Interviewer: The target is an EthD family reductase from Rhodocyclales: MIKVTVMYPYVFGSRFDSEYYLCRHVPMVKKLLGDDLKRIDVDFGLVVDGCMQPEFSVMGHLHFESVEAFKASFGPHADMIQGDIQNYTDLIPKLQVSEIRALV

The starting nanobody, numbered straight along its chain, is: QVQLVESGGGLVQAGGSLRLSCTASGYPFSSYLLAWYRQAPGKERELVAAISSKGKTTYADSVKGRFTISRDNTKNTVSLQMDSLKPEDTAVYYCNANFLDLDDLKFKDFWGQGTQVTVSS

Co-folded model of the target and the binder:
């Protein structure tokens, strides 16, 4: 099981439309990817010590069986999914693929 | 490699118009999110306008109704029509293209060298 994390850097004054992202973008992605998308979580960055902004304002975590499953599922829909980003943000996201490991 | 070349900048009087153009070479232009950003001296770079591969547009509030972004995939160009220019629009304008590269699983972004726009009062 792997996780694809899409991270939106914190930038002062940047636009992020949380309602569009949660109510329009994420449901569209779930529909397009279907059963290949095993889980999706969305995190919003917190200010922890009162004077530091989070490095990332928003993170989407998408779970797939494997990297190959991700590429095969996402590839045909890449244009539609990526093209929708401008509807909720002017940020250029970062991406990391990770292996999910359970703690014993 | 993607290369982006801007043109159309210059000096204009307030209330005037300019049209910026950006031509891309390299990978197919039709798949990219295309944008114009600007940076005034002492300020951070800000988004001005963006256009998706499907033609959906987004504008900064400060330029909405005055600027129009368009793309021509047959000529590999993105353009910014700037009308009713104000001194506050003075900046270096940058063309940007970006996409997720499925070979290395990274978002790639490409920037032009910038073109100066100066609006005199």
């Amino acid at each position: 099981m792997i996780k694809v994390t899409v991270m939106y850097p914190y930038v002062f004054g940047s636009r992020f439309d949380s309602e569009y992202y949660l109510c329009r973008h994420v449901p569209m992605v779930k529909k397009l990817l279907g059963d290949d998308l095993k889980r999706i979580d969305v995190d919003f960055g917190l200010v922890v010590d009162g004077c530091m902004q989070p490095e990332f304002s928003v993170m989407g975590h998408l779970h797939f069986e494997s990297v190959e499953a991700f590429k095969a599922s996402f590839g045909p829909h890449a244009d539609m999914i990526q093209g929708d980003i401008q509807n909720y943000t002017d940020l250029i996201p970062k991406l990391q693929v990770s292996e999910i490991r359970a703690l014993v | 490699q993607v290369q982006l070349v801007e043109s159309g900048g210059g000096l204009v009087q307030a209330g005037g118009s300019l049209r910026l153009s950006c031509t891309a070479s390299g990978y197919p232009f039709s798949s990219y999110l295309l944008a114009w950003y600007r940076q005034a001296p002492g300020k951070e770079r800000e988004l001005v306008a963006a256009i998706s591969s499907k033609g959906k547009t987004t504008y900064a509030d400060s330029v909405k109704g005055r600027f129009t972004i368009s793309r021509d995939n047959t000529k590999n160009t993105v353009s910014l029509q700037m009308d009713s220019l104000k001194p506050e629009d003075t900046a270096v304008y940058y063309c940007n293209a970006n996409f997720l590269d499925l070979d290395d699983l990274k978002f790639k972004d490409f920037w032009g060298q910038g073109t100066q726009v100066t609006v005199s009062s």

Designer: Every structure and change in binding here is a computer prediction, not an observation.

Interviewer: The first trial gives the binder aspartate in place of Ser53 in CDR2 and glutamate in place of Leu100 in CDR3. Neither old residue has known contacts, since the starting pose is uncertain. My colleague expects poorer binding. Do you?

Designer: Yes, it is predicted to be worse. The pose stays uncertain, so contacts cannot say why, and the start remains the working design.

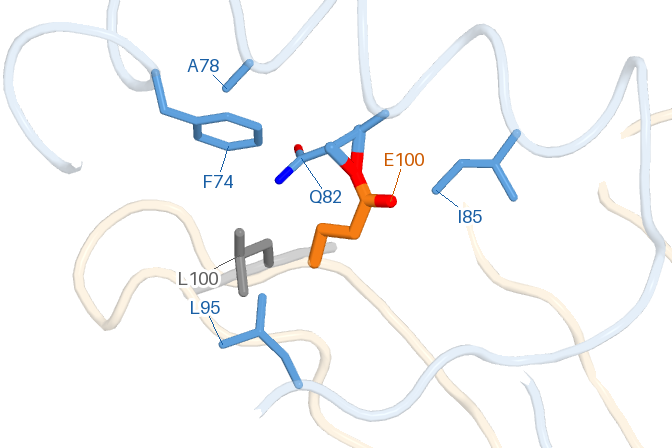
Glutamate in place of binder Leu100 near target Phe74 and Leu95, with old side chains gray, new ones orange and target residues blue. These views use one predicted model apiece and draw its polar contacts as dashes; a bond that most other predictions lack is treated as absent in the text.

Interviewer: Does aspartate in place of Asn98, with threonine in place of Leu105, improve predicted binding? Both are in CDR3, with contacts unknown.

Designer: No, it makes it worse. Again there is no reliable pose to interpret.

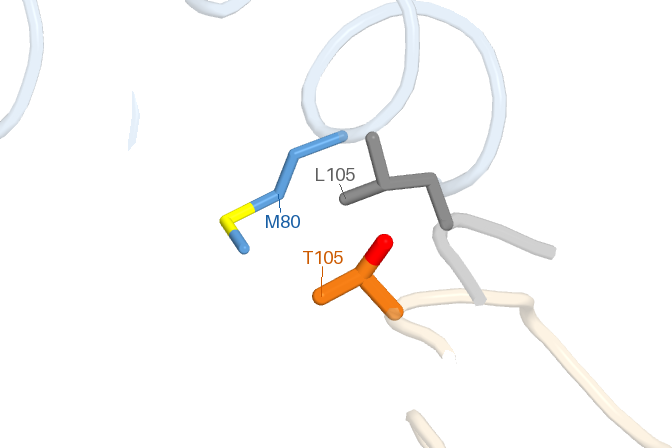
Threonine in place of binder Leu105 near target Met80, with the old binder overlaid on the new pose.

Interviewer: Do glycine in place of Ser53 and leucine in place of CDR3's Phe99, also without known contacts, improve the fit?

Designer: Yes, predicted binding improves, and this becomes the working design. A pose emerges, with Gly53 grazing the target's Asp79 and Leu99 its Gln82. Smaller side chains may let the loops settle, though neither swap can be credited alone.

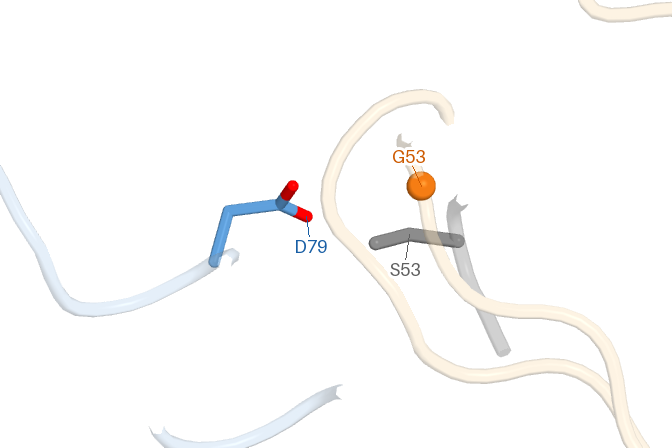
Glycine in place of binder Ser53, beside target Asp79.

Interviewer: Next is asparagine in place of Asp109, a CDR3 residue resting on the target's Ile92. Is my colleague right to expect weaker binding?

Designer: No, predicted binding is comparable, and the working design stands. Asparagine rests there too, so the charge seems unimportant.

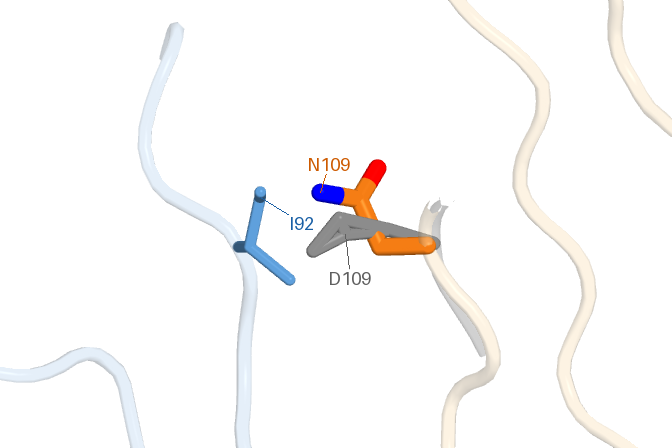
Asparagine in place of binder Asp109, beside target Ile92.

Interviewer: Take asparagine in place of Ser30 in CDR1 and tyrosine in place of Leu102 in CDR3. Ser30 has no lasting contact, while Leu102 lies against the target's Phe74 and hydrogen-bonds to its Lys71 through the backbone. Does binding improve?

Designer: No, the prediction is far worse, and the pose becomes uncertain. Tyrosine may be too bulky, but the other swap could contribute.

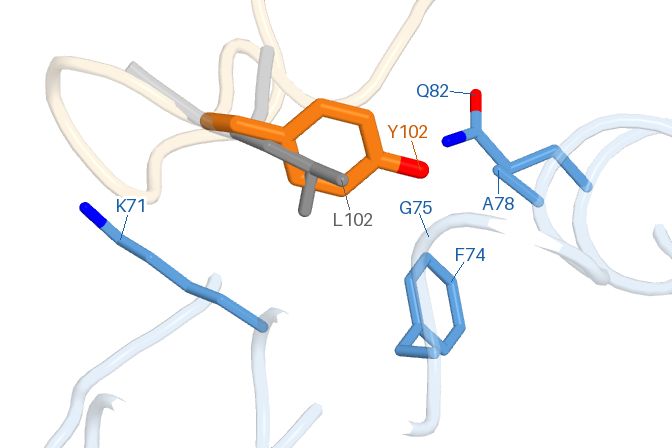
Tyrosine in place of binder Leu102, near target Lys71 and Phe74.

Interviewer: Does valine in place of Leu33 improve complementarity? That CDR1 leucine packs against the target's Gly83 and Gln86.

Designer: No, predicted binding worsens, and the leucine stays. The pose is no longer reliable, so perhaps this version of the binder depends on that packing.

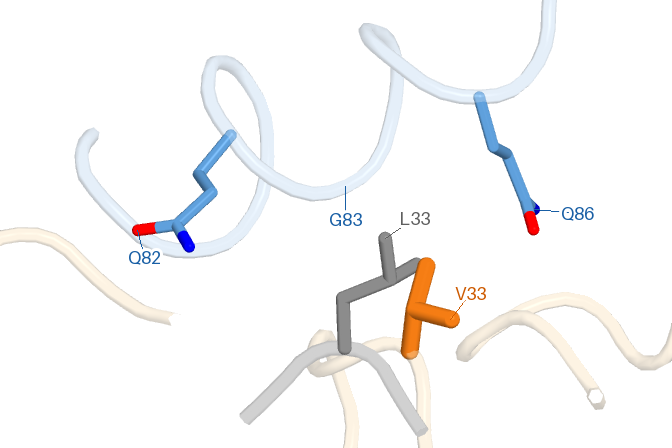
Valine in place of binder Leu33, near target Gln82, Gly83 and Gln86.

Interviewer: Now serine in place of Lys54, which leans on the target's Asp79 from CDR2, and leucine in place of Asn98, which brushes its Gln82. My colleague expects a loss. Your opinion?

Designer: The prediction is far stronger binding, and both swaps enter the working design. Ser54 hydrogen-bonds to the target's Asp79 through side chain and backbone, and Leu98 lightly touches its Gln82, Ile85, Ile92 and Pro93. The binder's framework Tyr37 also meets the target's Asp90. A short hydroxyl donor suits a carboxylate, and leucine suits greasy neighbors, so either swap could be responsible.

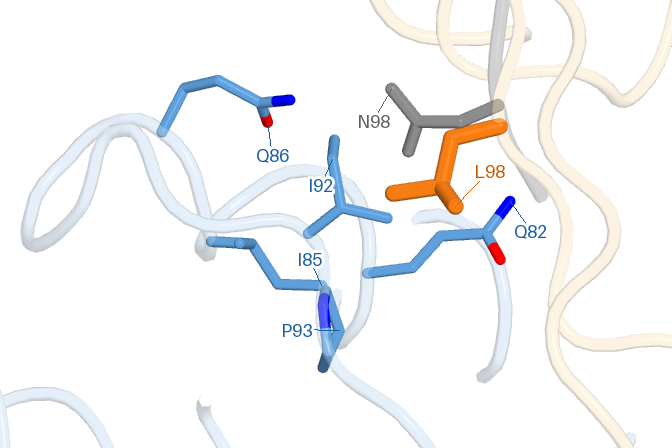
Leucine in place of binder Asn98, near target Gln82, Ile85, Ile92 and Pro93.

Interviewer: Valine in place of Leu33 comes up again, with the leucine still on the target's Gly83 and Gln86. Does it improve binding in this background?

Designer: Yes, greatly, the model says, and it joins the working design. Val33 packs on the target's Gln82, and the binder's Phe107 gains contact with the target's Ile85. With the preceding swaps perhaps steadying the pose, a shorter side chain may allow closer seating. The same swap can go opposite ways in different backgrounds.

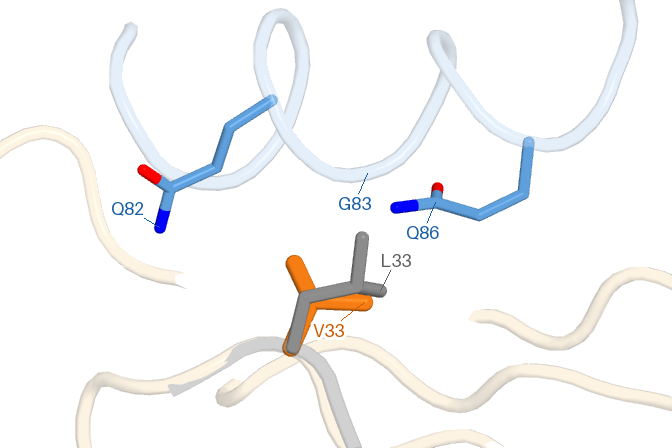
Valine in place of binder Leu33, beside target Gln82, Gly83 and Gln86.

Interviewer: Consider tyrosine in place of Leu102 with phenylalanine in place of Lys106, both in CDR3. Leu102 now packs on the target's Phe70 and Phe74, keeping its backbone bond to Lys71, and Lys106 skims the target's Leu95. Is the fit better?

Designer: No, predicted binding is far worse. Tyr102 keeps those contacts and adds packing on the target's Lys71, Gly75 and Ala78, while Phe106 still only skims. But the binder's framework Leu47 loses its backbone bond to the target's Asp90, suggesting that the added bulk shifts the binder.

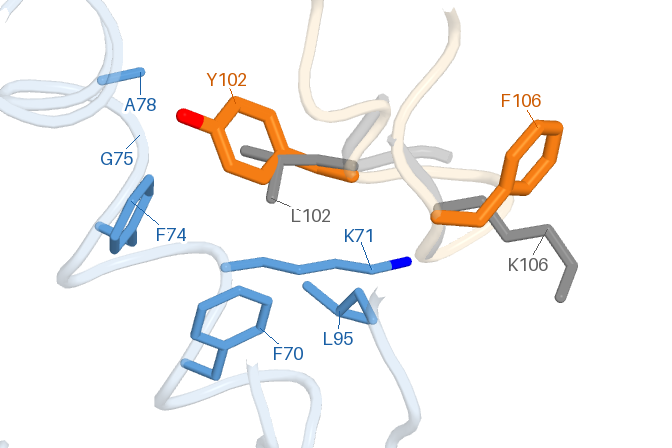
Tyrosine in place of binder Leu102 and phenylalanine in place of Lys106, near target Phe70, Phe74 and Leu95.

Interviewer: My colleague thinks histidine in place of Val33, which sits on the target's Gln82, binds more poorly. Is that so?

Designer: Yes, much more poorly in the prediction. Histidine hydrogen-bonds to the target's Gln82 and reaches its Asp79 and Gly83. However, the binder's Ser31 and Leu47 lose their backbone bonds to the target's Gln82 and Asp90, respectively. The ring probably props the surfaces apart.

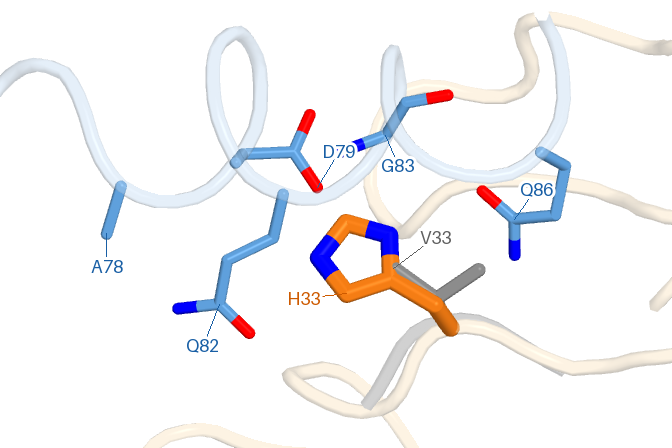
Histidine in place of binder Val33, near target Asp79, Gln82 and Gly83.

Interviewer: Does tyrosine in place of Leu98, with isoleucine in place of Leu100, help? Leu98 brushes the target's Gln82, Ile85, Gln86 and Ile92. Leu100 packs on its Phe74 and Leu95, with a backbone bond to Gln82.

Designer: No, predicted binding falls sharply. Tyr98 hydrogen-bonds to the target's Gln82 backbone and Gln86, but Ile100 loses the target's Leu95. In the binder's framework, Tyr37 gains a bond to the target's Asp90, while Glu44 leaves its Gly13. The new bonds apparently cannot offset the altered packing.

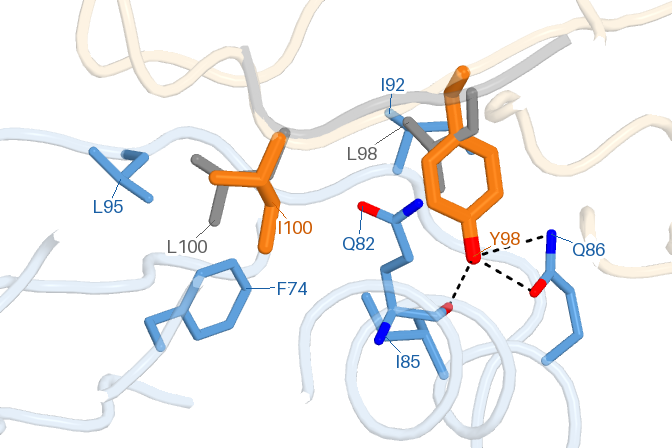
Tyrosine in place of binder Leu98 and isoleucine in place of Leu100, near target Phe74, Gln82, Gln86 and Leu95.

Interviewer: Does tyrosine in place of Leu99, which just grazes the target's Gln82, improve complementarity?

Designer: No, modelled binding worsens. Tyrosine grazes the same residue, and the binder's Val33 adds contact with the target's Gly83. These contacts don't explain the loss.

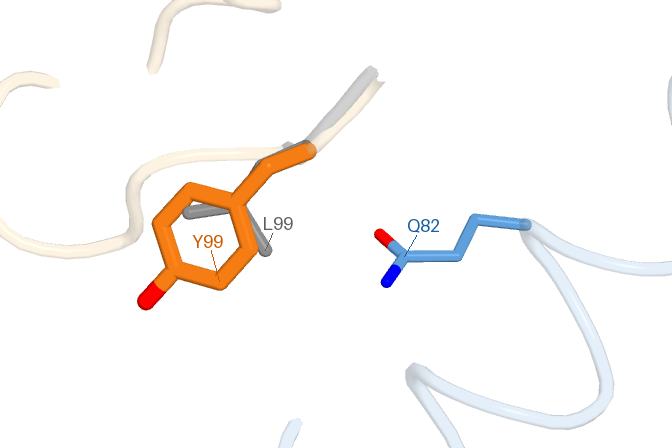
Tyrosine in place of binder Leu99, beside target Gln82.

Interviewer: Would leucine in place of Lys108, a CDR3 residue with no persistent target contact, weaken binding, as my colleague suspects?

Designer: No, it is predicted to be about the same, and Lys108 stays. Leucine finds no steady partner either.

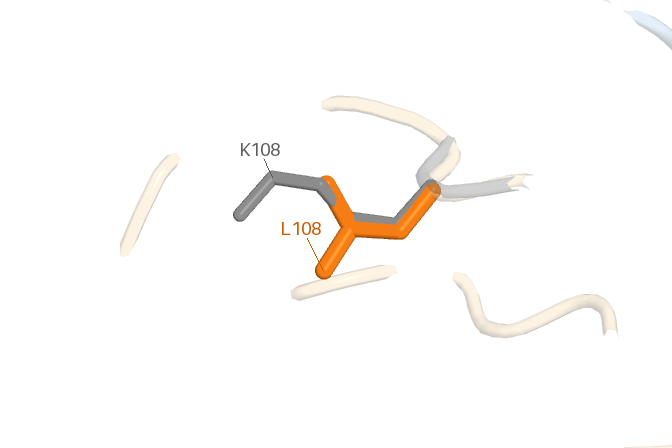
Leucine in place of binder Lys108, with no target residue near enough to draw.

Interviewer: Next come serine in place of Asn96, which brushes the target's Ile92 from CDR3, and lysine in place of Leu102, the partner of the target's Phe70, Lys71 and Phe74. Does binding improve?

Designer: No, it is predicted to be far worse. Ser96 has no steady contact, and Lys102 merely skims the target's Lys71 and Gly75. The binder's Lys56 gains a salt bridge to the target's Asp84, but Leu47 loses its bond to Asp90 on the target. A charged side chain probably suits that aromatic patch poorly, though the swaps aren't separated.

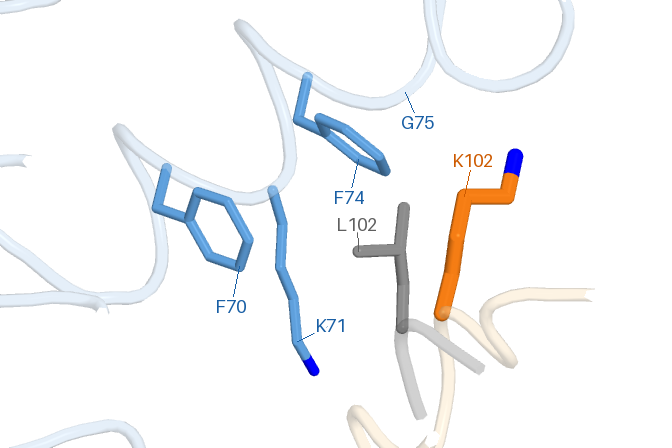
Lysine in place of binder Leu102, near target Phe70, Lys71, Phe74 and Gly75.

Interviewer: What about histidine in place of Val33 together with valine in place of Lys106? The old residues touch the target's Gln82 and, faintly, Leu95. Is the fit better?

Designer: No, computed binding drops steeply. His33 packs on the target's Asp79 and Gln82, and Val106 stays marginal. The binder's Ser31, Thr58 and Leu102 lose their holds on the target's Gln82, Asn87 and Phe74, respectively. Histidine is the likely cause, given its effect alone.

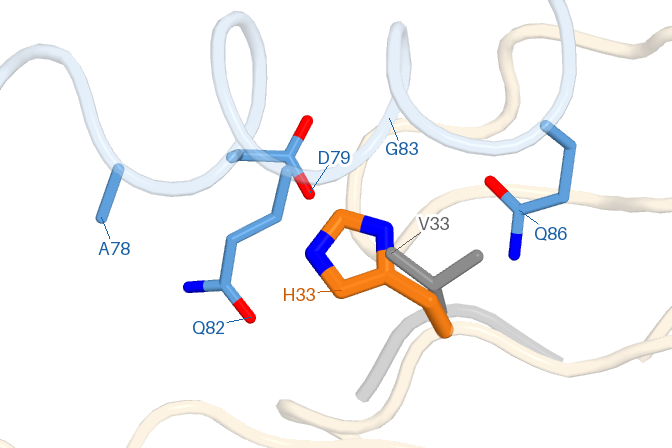
Histidine in place of binder Val33, beside target Asp79 and Gln82.

Interviewer: My colleague doubts tryptophan in place of Leu100 with valine in place of Leu105. Leu100 packs on the target's Phe74 and Leu95, and Leu105 on its Phe70, Lys71 and Val97. Is binding poorer?

Designer: Yes, far poorer by prediction. Trp100 additionally reaches the target's Val4, Val6 and Phe70, but Val105 keeps only its Val97. Crowding by tryptophan, lost leucine packing, or both could explain it.

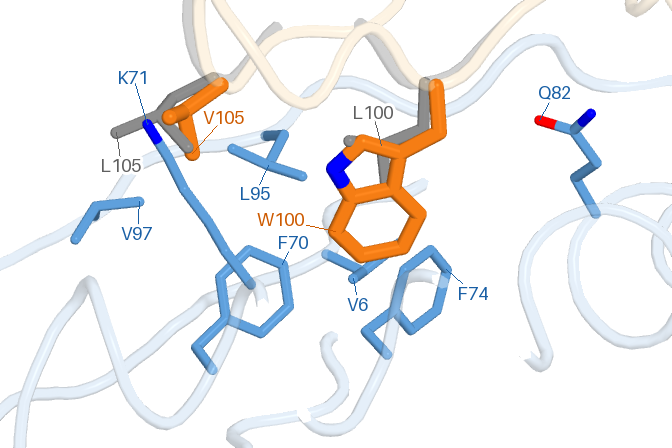
Tryptophan in place of binder Leu100 and valine in place of Leu105, near target Val6, Phe70, Phe74 and Val97.

Interviewer: Do tyrosine in place of Ser52 and glycine in place of Ser54 improve binding? Both CDR2 serines hydrogen-bond to the target's Asp79.

Designer: No, the prediction is much worse, with no dependable pose. Removing both small hydroxyl side chains probably undoes the grip on that aspartate.

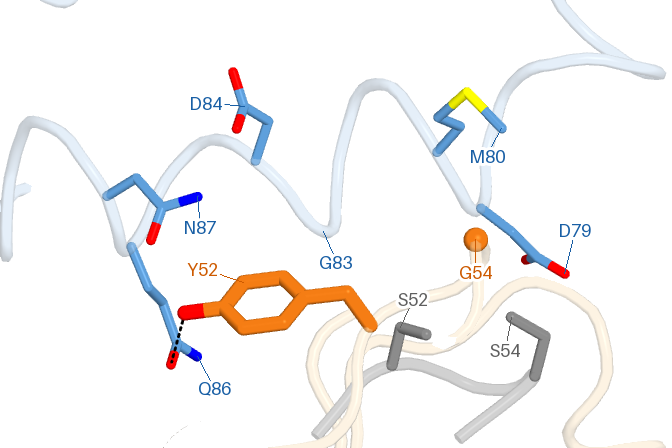
Tyrosine in place of binder Ser52 and glycine in place of Ser54, near target Asp79 and Gly83.

Interviewer: Does isoleucine in place of Val33, the neighbor of the target's Gln82, improve complementarity?

Designer: No, predicted binding is essentially unchanged, so valine stays. Isoleucine keeps that contact and adds the target's Gly83, suggesting room for one more carbon on a side chain branched like valine's.

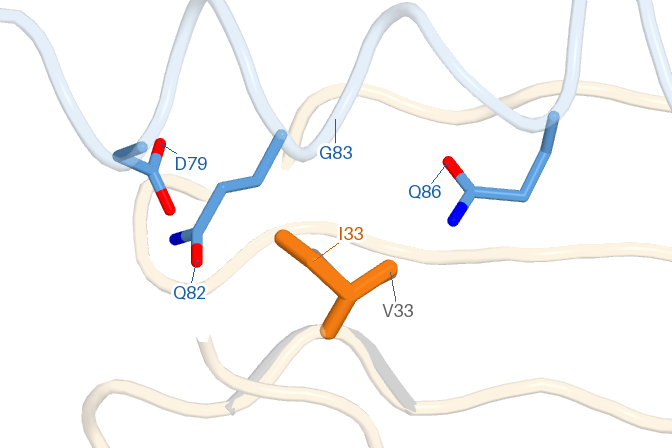
Isoleucine in place of binder Val33, near target Gln82 and Gly83.

Interviewer: Which design comes out best overall?

Designer: The one carrying Val33, Gly53, Ser54, Leu98 and Leu99. It has a confident modelled interface and is predicted to bind far better than the start: QVQLVESGGGLVQAGGSLRLSCTASGYPFSSYVLAWYRQAPGKERELVAAISGSGKTTYADSVKGRFTISRDNTKNTVSLQMDSLKPEDTAVYYCNALLLDLDDLKFKDFWGQGTQVTVSS

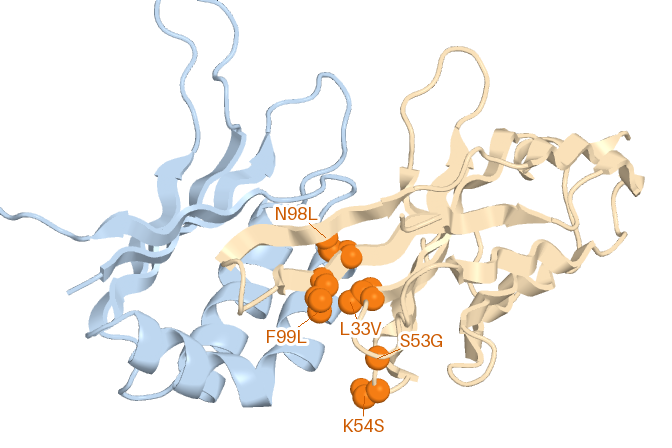
The final complex, with the target pale blue, the binder pale orange and side chains that differ from the start as orange spheres.

Interviewer: What does this target want from a binder?

Designer: The predictions favor a small, polar CDR2, with Ser52, Gly53 and Ser54 hydrogen-bonding to the target's Asp79. Once that loop and Leu98 are in place, they favor valine or isoleucine at binder position 33, against the target's Gln82.

In CDR3, they favor leucines at 100, 102 and 105 over the target's Phe70, Phe74, Leu95 and Val97, with Phe107 on its Val6, Ile85 and Leu95. Leucine also suits binder positions 98 and 99, while 108 and 109 tolerate the swaps tried.

They disfavor histidine at 33, tyrosine at 99 and, judging only from paired swaps, large rings at 52, 98, 100 or 102 and charge at 102. Extra local contacts often come with losses elsewhere, so the predictions favor preserving the backbone bonds from the binder's Ser31 and Leu47 to the target's Gln82 and Asp90.